# Fitting a nanobody to a cyanobacterial transposase

The site on this putative transposase from Cyanophyceae mixes acidic side chains with hydrophobic ones. A binder must cover the nonpolar surface without depriving nearby charges of polar partners.

Target sequence: MAGVTKVKIEESAEELRELLKKQKTALGKERIQALYLLKIGQVRTIQDLAVVLGRGSATVQRWLKAYTELGIASLVSRKKQGCFIP

Starting nanobody: QVQLQESGGGLVQAGGSLTLSCAVSGLTFSLVAMGWFRQAPGKEREFVAAISWSGRRTYYTDSVKGRFTISRDNAKNTVFLQMNSLKPEDTAVYYCAAGPRLPERPEEWFSAAHYWGQGTQVTVSS

The two are predicted to dock like this:
């Protein structure tokens, strides 16, 4: 499947919806919404995801890389500390 | 800085029950996956159970399904393992583990854990 992202999203759509409701910054909402849209199949490529979010493809790629390496905590709006280190 | 401290181990008769606890500090506990592993004498450490950050997804190794229940209390930064209908083959050191991801395949769970507790002994007598 050319152009389809290969990122595996471990959270369920319900987990992502709950987390999305709790995000307090625009950036946090966008990052969690990126995962949600991929999870439910509304978008399948990084380019389409970037267009829907109004972000550059490189930015979205960096979010998905961080998610793959460091899990959901890497995308949630948070105070300093308490994150995993690669 | 990150600390995982197990408690609740001990000696119990076959058919009995125990609850293990693991207190976690130094992480944003509500956003991490948690797991329990065990190591019997002379054997390799094996996966027992895991739970997602939200608590909505749980996984168990086949030998404990129906007998063990993993749960978490995010307000107390604690994960639990309720062990019922204990058998002598459940005798092991039980380890709490924390990681950023909860892989679907059991063979990936050991490598997905980033932090480990020091272990608590569970001994089940016949």
């Amino acid at each position: 499947m050319a152009g389809v992202t290969k990122v595996k999203i471990e959270e369920s759509a319900e987990e992502l919806r709950e987390l999305l409701k709790k995000q307090k910054t625009a950036l946090g909402k966008e990052r969690i919404q990126a995962l949600y849209l991929l999870k439910i199949g509304q978008v399948r490529t990084i380019q389409d995801l970037a267009v829907v979010l109004g972000r550059g493809s490189a930015t979205v790629q960096r979010w998905l890389k961080a998610y793959t390496e460091l899990g959901i905590a890497s995308l949630v709006s948070r105070k300093k500390q308490g994150c995993f280190i690669p | 800085q990150v600390q995982l401290q197990e408690s609740g181990g001990g000696l119990v008769q076959a058919g009995g029950s125990l609850t293990l606890s693991c207190a976690v500090s130094g992480l944003t506990f509500s956003l991490v996956a948690m797991g329990w592993f065990r190591q019997a004498p002379g054997k390799e450490r094996e996966f027992v159970a895991a739970i997602s950050w939200s608590g909505r997804r749980t996984y168990y190794t086949d030998s404990v399904k129906g007998r063990f229940t993993i749960s978490r209390d995010n307000a107390k930064n604690t994960v639990f393992l309720q062990m019922n209908s204990l058998k002598p083959e459940d005798t092991a050191v039980y380890y709490c583990a924390a990681g950023p991801r909860l892989p679907e395949r059991p063979e990936e769970w050991f490598s997905a854990a980033h932090y480990w507790g020091q272990g608590t002994q569970v001994t089940v007598s016949s």

All structures and changes in binding described here are computed, not measured. Numbering is sequential along each chain, and residues belong to the binder unless marked as the target's. Each design is compared with the template, the best design so far, and its replacements are discarded unless stated otherwise.

## The loops around the target's glutamates

Problem: Does changing Ser54 to Thr and Glu104 to Ser weaken or strengthen the association?

Solution: It is predicted to weaken it greatly. Ser54 hydrogen-bonds to and rests against target Glu15, while Glu104 has no steady partner. The design cannot be placed reliably on the target, so the cause is unclear.

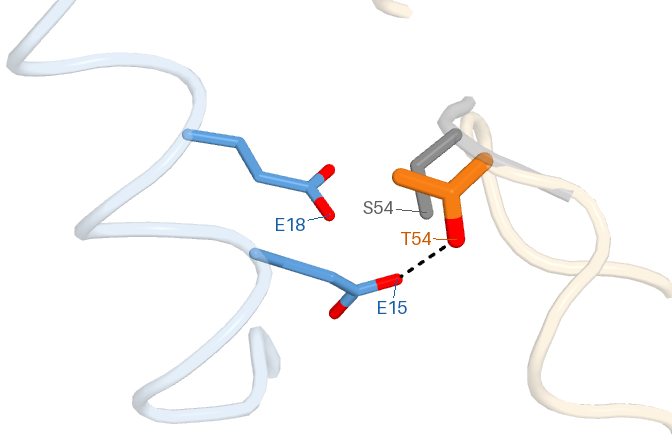
Ser54 to Thr beside target Glu15 and Glu18, with the old side chain gray, the new orange and the target's residues blue. These views use one predicted model apiece and draw its polar contacts as dashes; only those that persist from model to model count as bonds in the text.

Problem: Are Arg57 to Glu, Leu102 to Arg and Tyr115 to Phe together likely to harm binding?

Solution: Yes, severe harm is expected. In the template, Arg57 forms a salt bridge with target Glu15, the Leu102 backbone hydrogen-bonds to target Glu10, and Tyr115 touches target Phe84. No dependable pose remains, possibly because Glu57 repels the acidic surface.

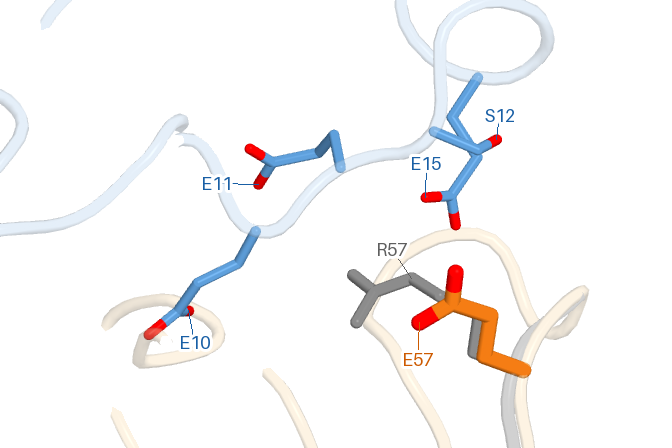
Arg57 to Glu, overlaid on the template's pose, near target Glu10 and Glu15.

Problem: True or false: with Pro103 to Ser and Glu104 to Ser, the design binds less tightly than the template.

Solution: True, predicted binding falls. Pro103 only grazes target Glu10, Glu104 has no lasting contact, and the new pose is uncertain, so contacts do not explain the loss.

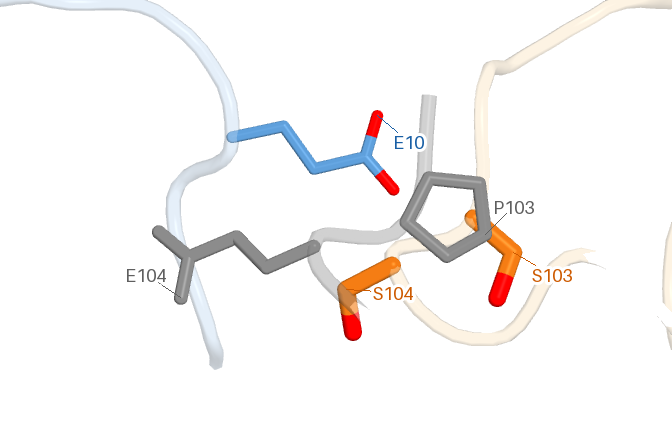
Pro103 to Ser and Glu104 to Ser near target Glu10.

Problem: Do Leu31 to Met, Ala98 to Val and Leu102 to Arg make this a weaker binder?

Solution: Yes, much weaker in the model. Leu31 lies against target Ala73 and Val76, Ala98 brushes target Phe84, and the Leu102 backbone bonds to target Glu10. The new side chains may not fit, but there is no trustworthy pose to check.

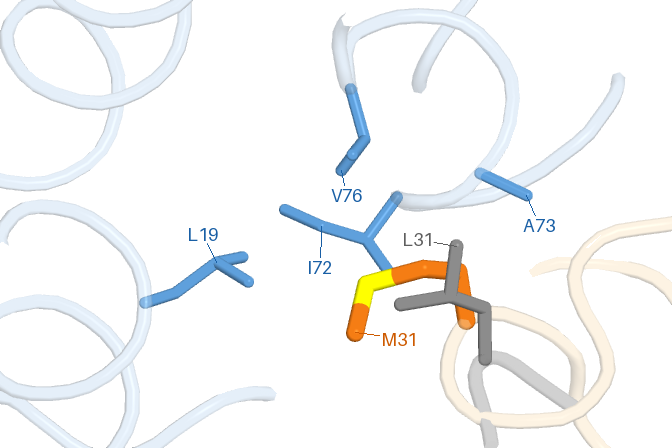
Leu31 to Met near target Leu19, Ile72, Ala73 and Val76.

Problem: Is it true that Gly99 to Val, Pro100 to Asn and Arg101 to Asn would leave binding unaffected?

Solution: No, computed binding drops sharply. Gly99 skims target Phe84, Pro100 covers target Leu70 and Phe84, and Arg101 engages target Glu10 and the backbone of target Thr68. Giving up a nonpolar ring and a salt bridge may be why no clear pose emerges.

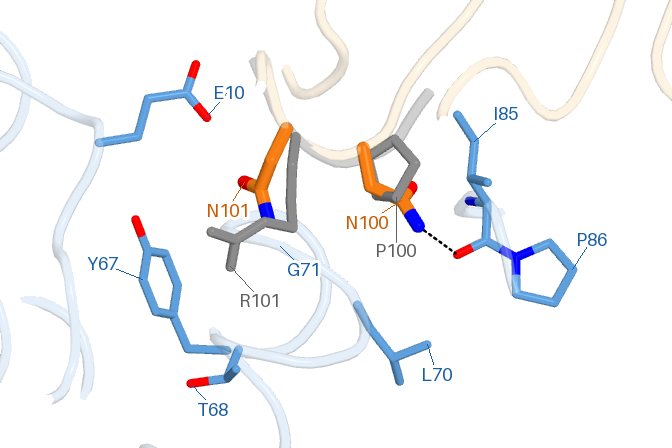
Pro100 to Asn and Arg101 to Asn near target Glu10, Thr68 and Leu70.

Problem: Would Thr28 to Glu, Arg56 to Ser and Gly99 to Ile disrupt binding?

Solution: No, they enhance predicted binding, and all three enter the template. Thr28 scarcely reaches the target, whereas Glu28 forms a salt bridge with target Arg78. Ser56 trades the arginine's salt bridges with target Glu14 and Glu18 for a hydrogen bond to target Glu15. Ile99 has no steady contact, and Leu27 and Val32 leave target Phe84. The new polar contacts may help, but no replacement can be credited alone.

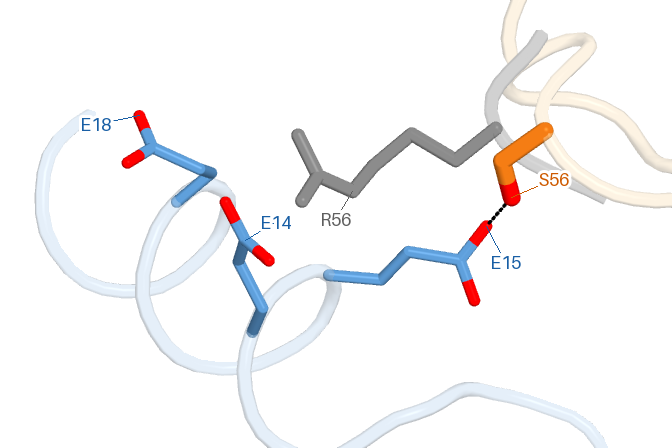
Arg56 to Ser beside target Glu14, Glu15 and Glu18.

## The hydrophobic patch

Problem: Does changing Leu31 to Glu and Pro100 to Val weaken or strengthen the association?

Solution: The modelled association is far weaker. Leu31 nestles against target Ile72, Ala73 and Val76, and Pro100 against target Leu70. The new pose is unresolved, but burying a carboxylate here would probably be costly.

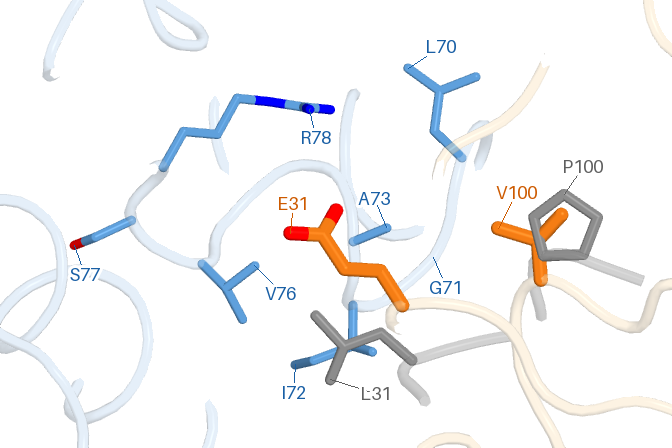
Leu31 to Glu and Pro100 to Val near target Leu70, Ile72, Ala73 and Val76.

Problem: Are Trp53 to Arg and Trp109 to Tyr likely to be harmful?

Solution: Yes, they are predicted to be very harmful. Trp53 hydrogen-bonds to target Glu11 and spreads over target Glu15, Leu19 and Ile72, while Trp109 has no stable contact. No convincing pose survives, perhaps because arginine cannot replace the broad indole ring.

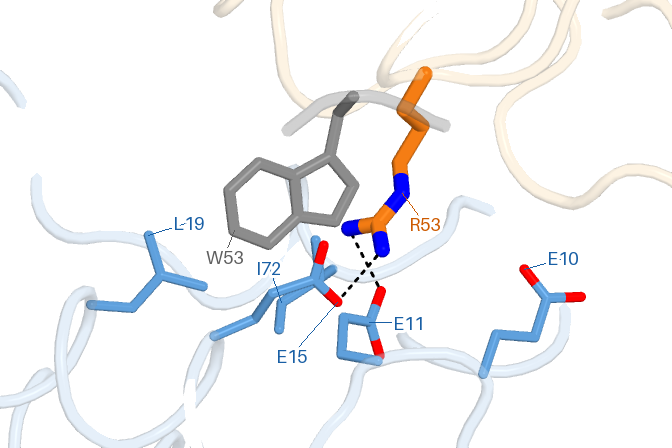
Trp53 to Arg among target Glu11, Glu15, Leu19 and Ile72.

## CDR3 and the polar rim

Problem: True or false: on the current template, Pro103 to Ser and Glu104 to Ser give looser binding.

Solution: False; predicted binding tightens, and both serines are kept. Each barely reaches target Glu10, and the Glu104 salt bridge to target Lys8 disappears. Arg101 gains a salt bridge to target Glu10 as Arg57 loses its own, and Leu31 reaches target Leu19. The same pair lowers predicted binding in the starting nanobody, so its effect appears to depend on the surrounding loops.

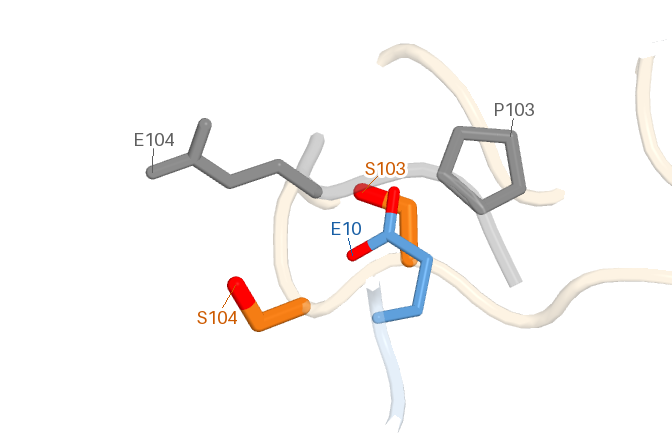
Pro103 to Ser and Glu104 to Ser near target Glu10, with the old binder overlaid on the new pose.

Problem: Do Glu28 to Ile and Ser103 to Pro make the binder weaker?

Solution: Yes, far weaker by prediction. Glu28 no longer has a steady partner in this template, whereas Ile28 leans on target Arg78. Position 103 still grazes target Glu10, but Arg105 loses contacts with target Lys8 and Glu10, suggesting that proline may constrain the loop unfavorably.

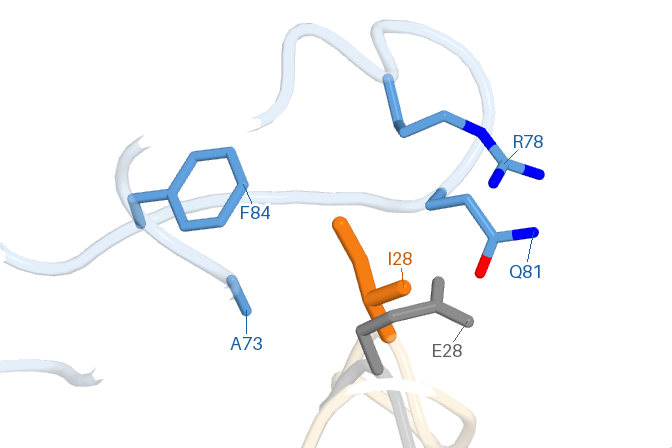
Glu28 to Ile near target Arg78, Gln81 and Phe84.

Problem: Is it true that Ser56 to Phe and Ser103 to Asn would leave binding unchanged?

Solution: No, a large drop is expected. Phe56 cannot make serine's hydrogen bond to target Glu15, and Asn103 remains marginal at target Glu10. The salt bridge to that glutamate shifts from Arg101 to Arg57. The missing hydrogen bond plausibly contributes.

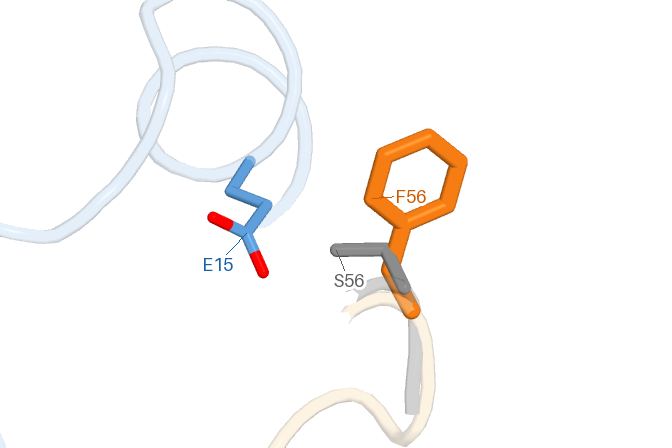
Ser56 to Phe beside target Glu15.

Problem: Would Ser54 to Val, Ser56 to Asp and Ser104 to Arg disrupt binding?

Solution: Yes, modelled binding is badly disrupted. Positions 54 and 56 both lose their hydrogen bonds to target Glu15, and Asp56 puts a like charge beside it. This apparently outweighs a new salt bridge from Arg104 to target Glu10.

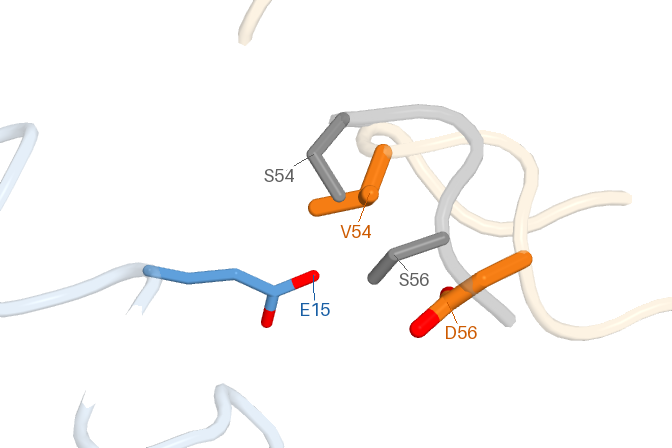
Ser54 to Val and Ser56 to Asp beside target Glu15.

## CDR2 and CDR3 against the helices

Problem: Does changing Pro100 to Ala and Glu108 to Gln weaken or strengthen the association?

Solution: It greatly weakens the computed association. Ala100 still touches target Leu70 and adds target Phe84, while Gln108 removes a like charge near target Glu10. Those contacts do not explain the result, although Arg105 again loses its hold on target Lys8 and Glu10.

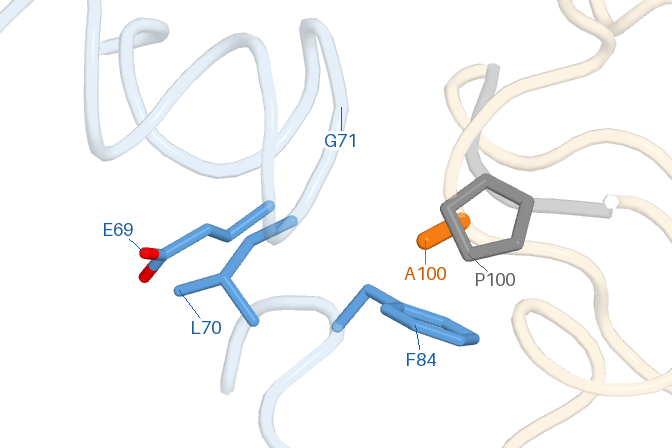
Pro100 to Ala near target Leu70 and Phe84.

Problem: Are Ser54 to Thr and Arg101 to His likely to hurt binding?

Solution: No, a benefit is predicted, and both join the template. Thr54 preserves the hydrogen bond to target Glu15. His101 gives up arginine's salt bridge but fits against target Tyr67, Thr68 and Gly71, bonding to the tyrosine's backbone. Arg57 takes over target Glu10, and Ser104 bonds to target Lys8. The gain may come from this rearrangement as a whole.

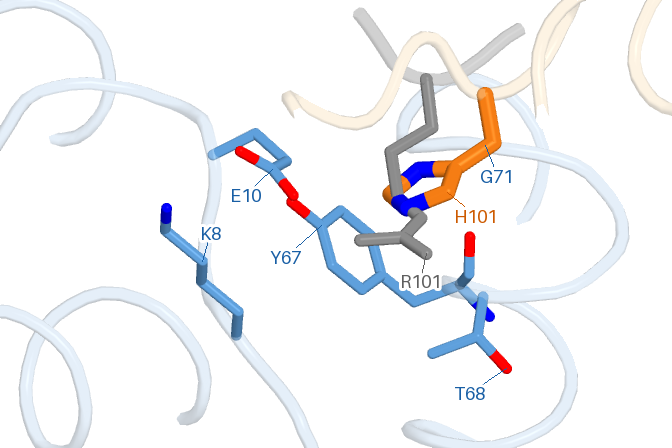
Arg101 to His near target Glu10, Tyr67, Thr68 and Gly71.

Problem: True or false: with His101 to Asn and Arg105 to Tyr, the design binds less tightly than the template.

Solution: True, and the predicted loss is large. Asn101 bonds to the backbone of target Tyr67 and Thr68 but lacks histidine's packing against them. Arg105 has no steady contact here, and Tyr105 only brushes target Lys8. Reduced packing may matter, as may the loss of the Arg57 salt bridge to target Glu10.

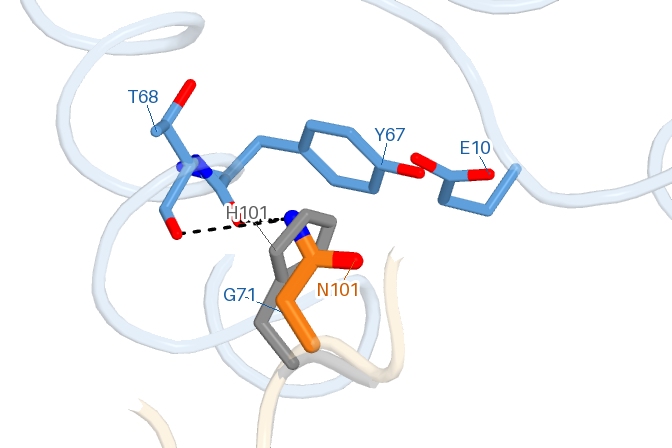
His101 to Asn near target Tyr67, Thr68 and Gly71.

Problem: Do Trp53 to Tyr, Arg57 to Tyr and Ser103 to Asn make this a weaker binder?

Solution: Yes, it is expected to be much weaker. The design gives up the indole on target Leu19 and Ile72 and the salt bridge to target Glu10, which Ser103 hardly touches. Either loss could matter, but the new pose is too uncertain to tell.

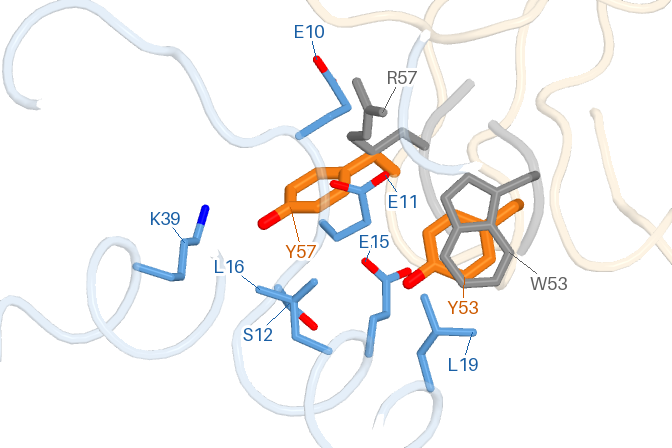
Trp53 to Tyr and Arg57 to Tyr near target Glu10, Glu11, Glu15 and Leu19.

Problem: Is it true that Thr54 to Phe and Pro100 to Leu would leave binding unaffected?

Solution: No, predicted binding falls steeply. Phe54 has no hydroxyl for target Glu15, and Leu100 replaces the rigid ring resting on target Leu70. Both are plausible causes, though no reliable pose confirms either.

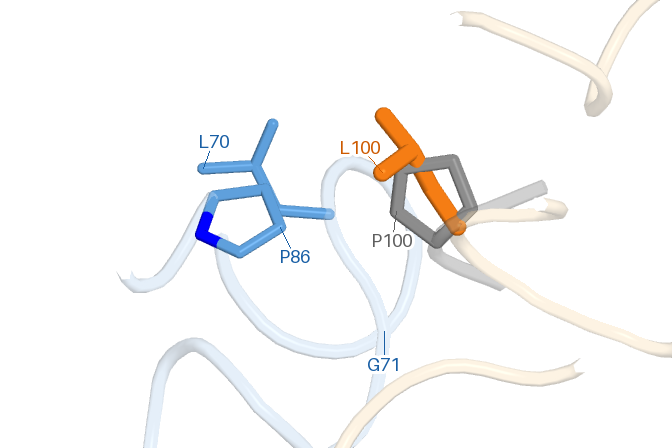
Pro100 to Leu near target Leu70, Gly71 and Pro86.

## The whole interface

The best design carries Thr28 to Glu, Ser54 to Thr, Arg56 to Ser, Gly99 to Ile, Arg101 to His, Pro103 to Ser and Glu104 to Ser. Its interface is confidently modelled, and its predicted binding is far better than the starting nanobody's.

Final sequence: QVQLQESGGGLVQAGGSLTLSCAVSGLEFSLVAMGWFRQAPGKEREFVAAISWTGSRTYYTDSVKGRFTISRDNAKNTVFLQMNSLKPEDTAVYYCAAIPHLSSRPEEWFSAAHYWGQGTQVTVSS

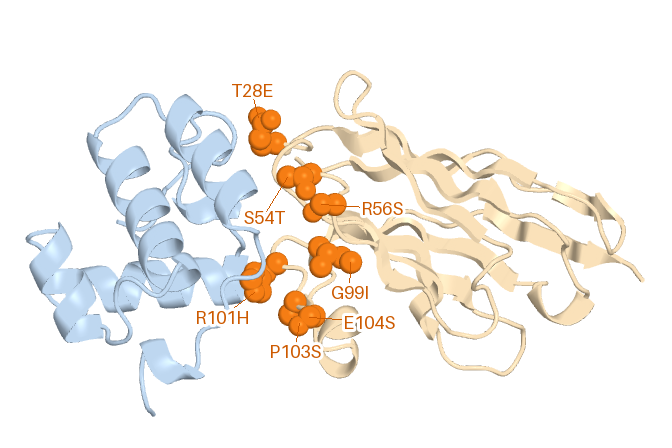
The final complex, with the target pale blue, the binder pale orange and the replaced side chains as orange spheres.

The predictions favor a nonpolar core, with Leu31 on target Ala73 and Val76, Trp53 on target Leu19 and Ile72, and Pro100 on target Leu70. Around it they favor partners for the acids: the Trp53 hydrogen bond for target Glu11, small hydroxyl side chains at 54 and 56 for target Glu15, and Arg57 for target Glu10. Position 101 suits a hydrogen-bonding ring against target Tyr67, and Ser104 offers a hydroxyl to target Lys8.

The predictions disfavor designs that put charge on the hydrophobic patch, add acids at 56 or 57, remove the hydroxyls at 54 or 56, or replace Trp53 or Pro100. Because every design combines replacements, these preferences are inferences, and they may shift with the template.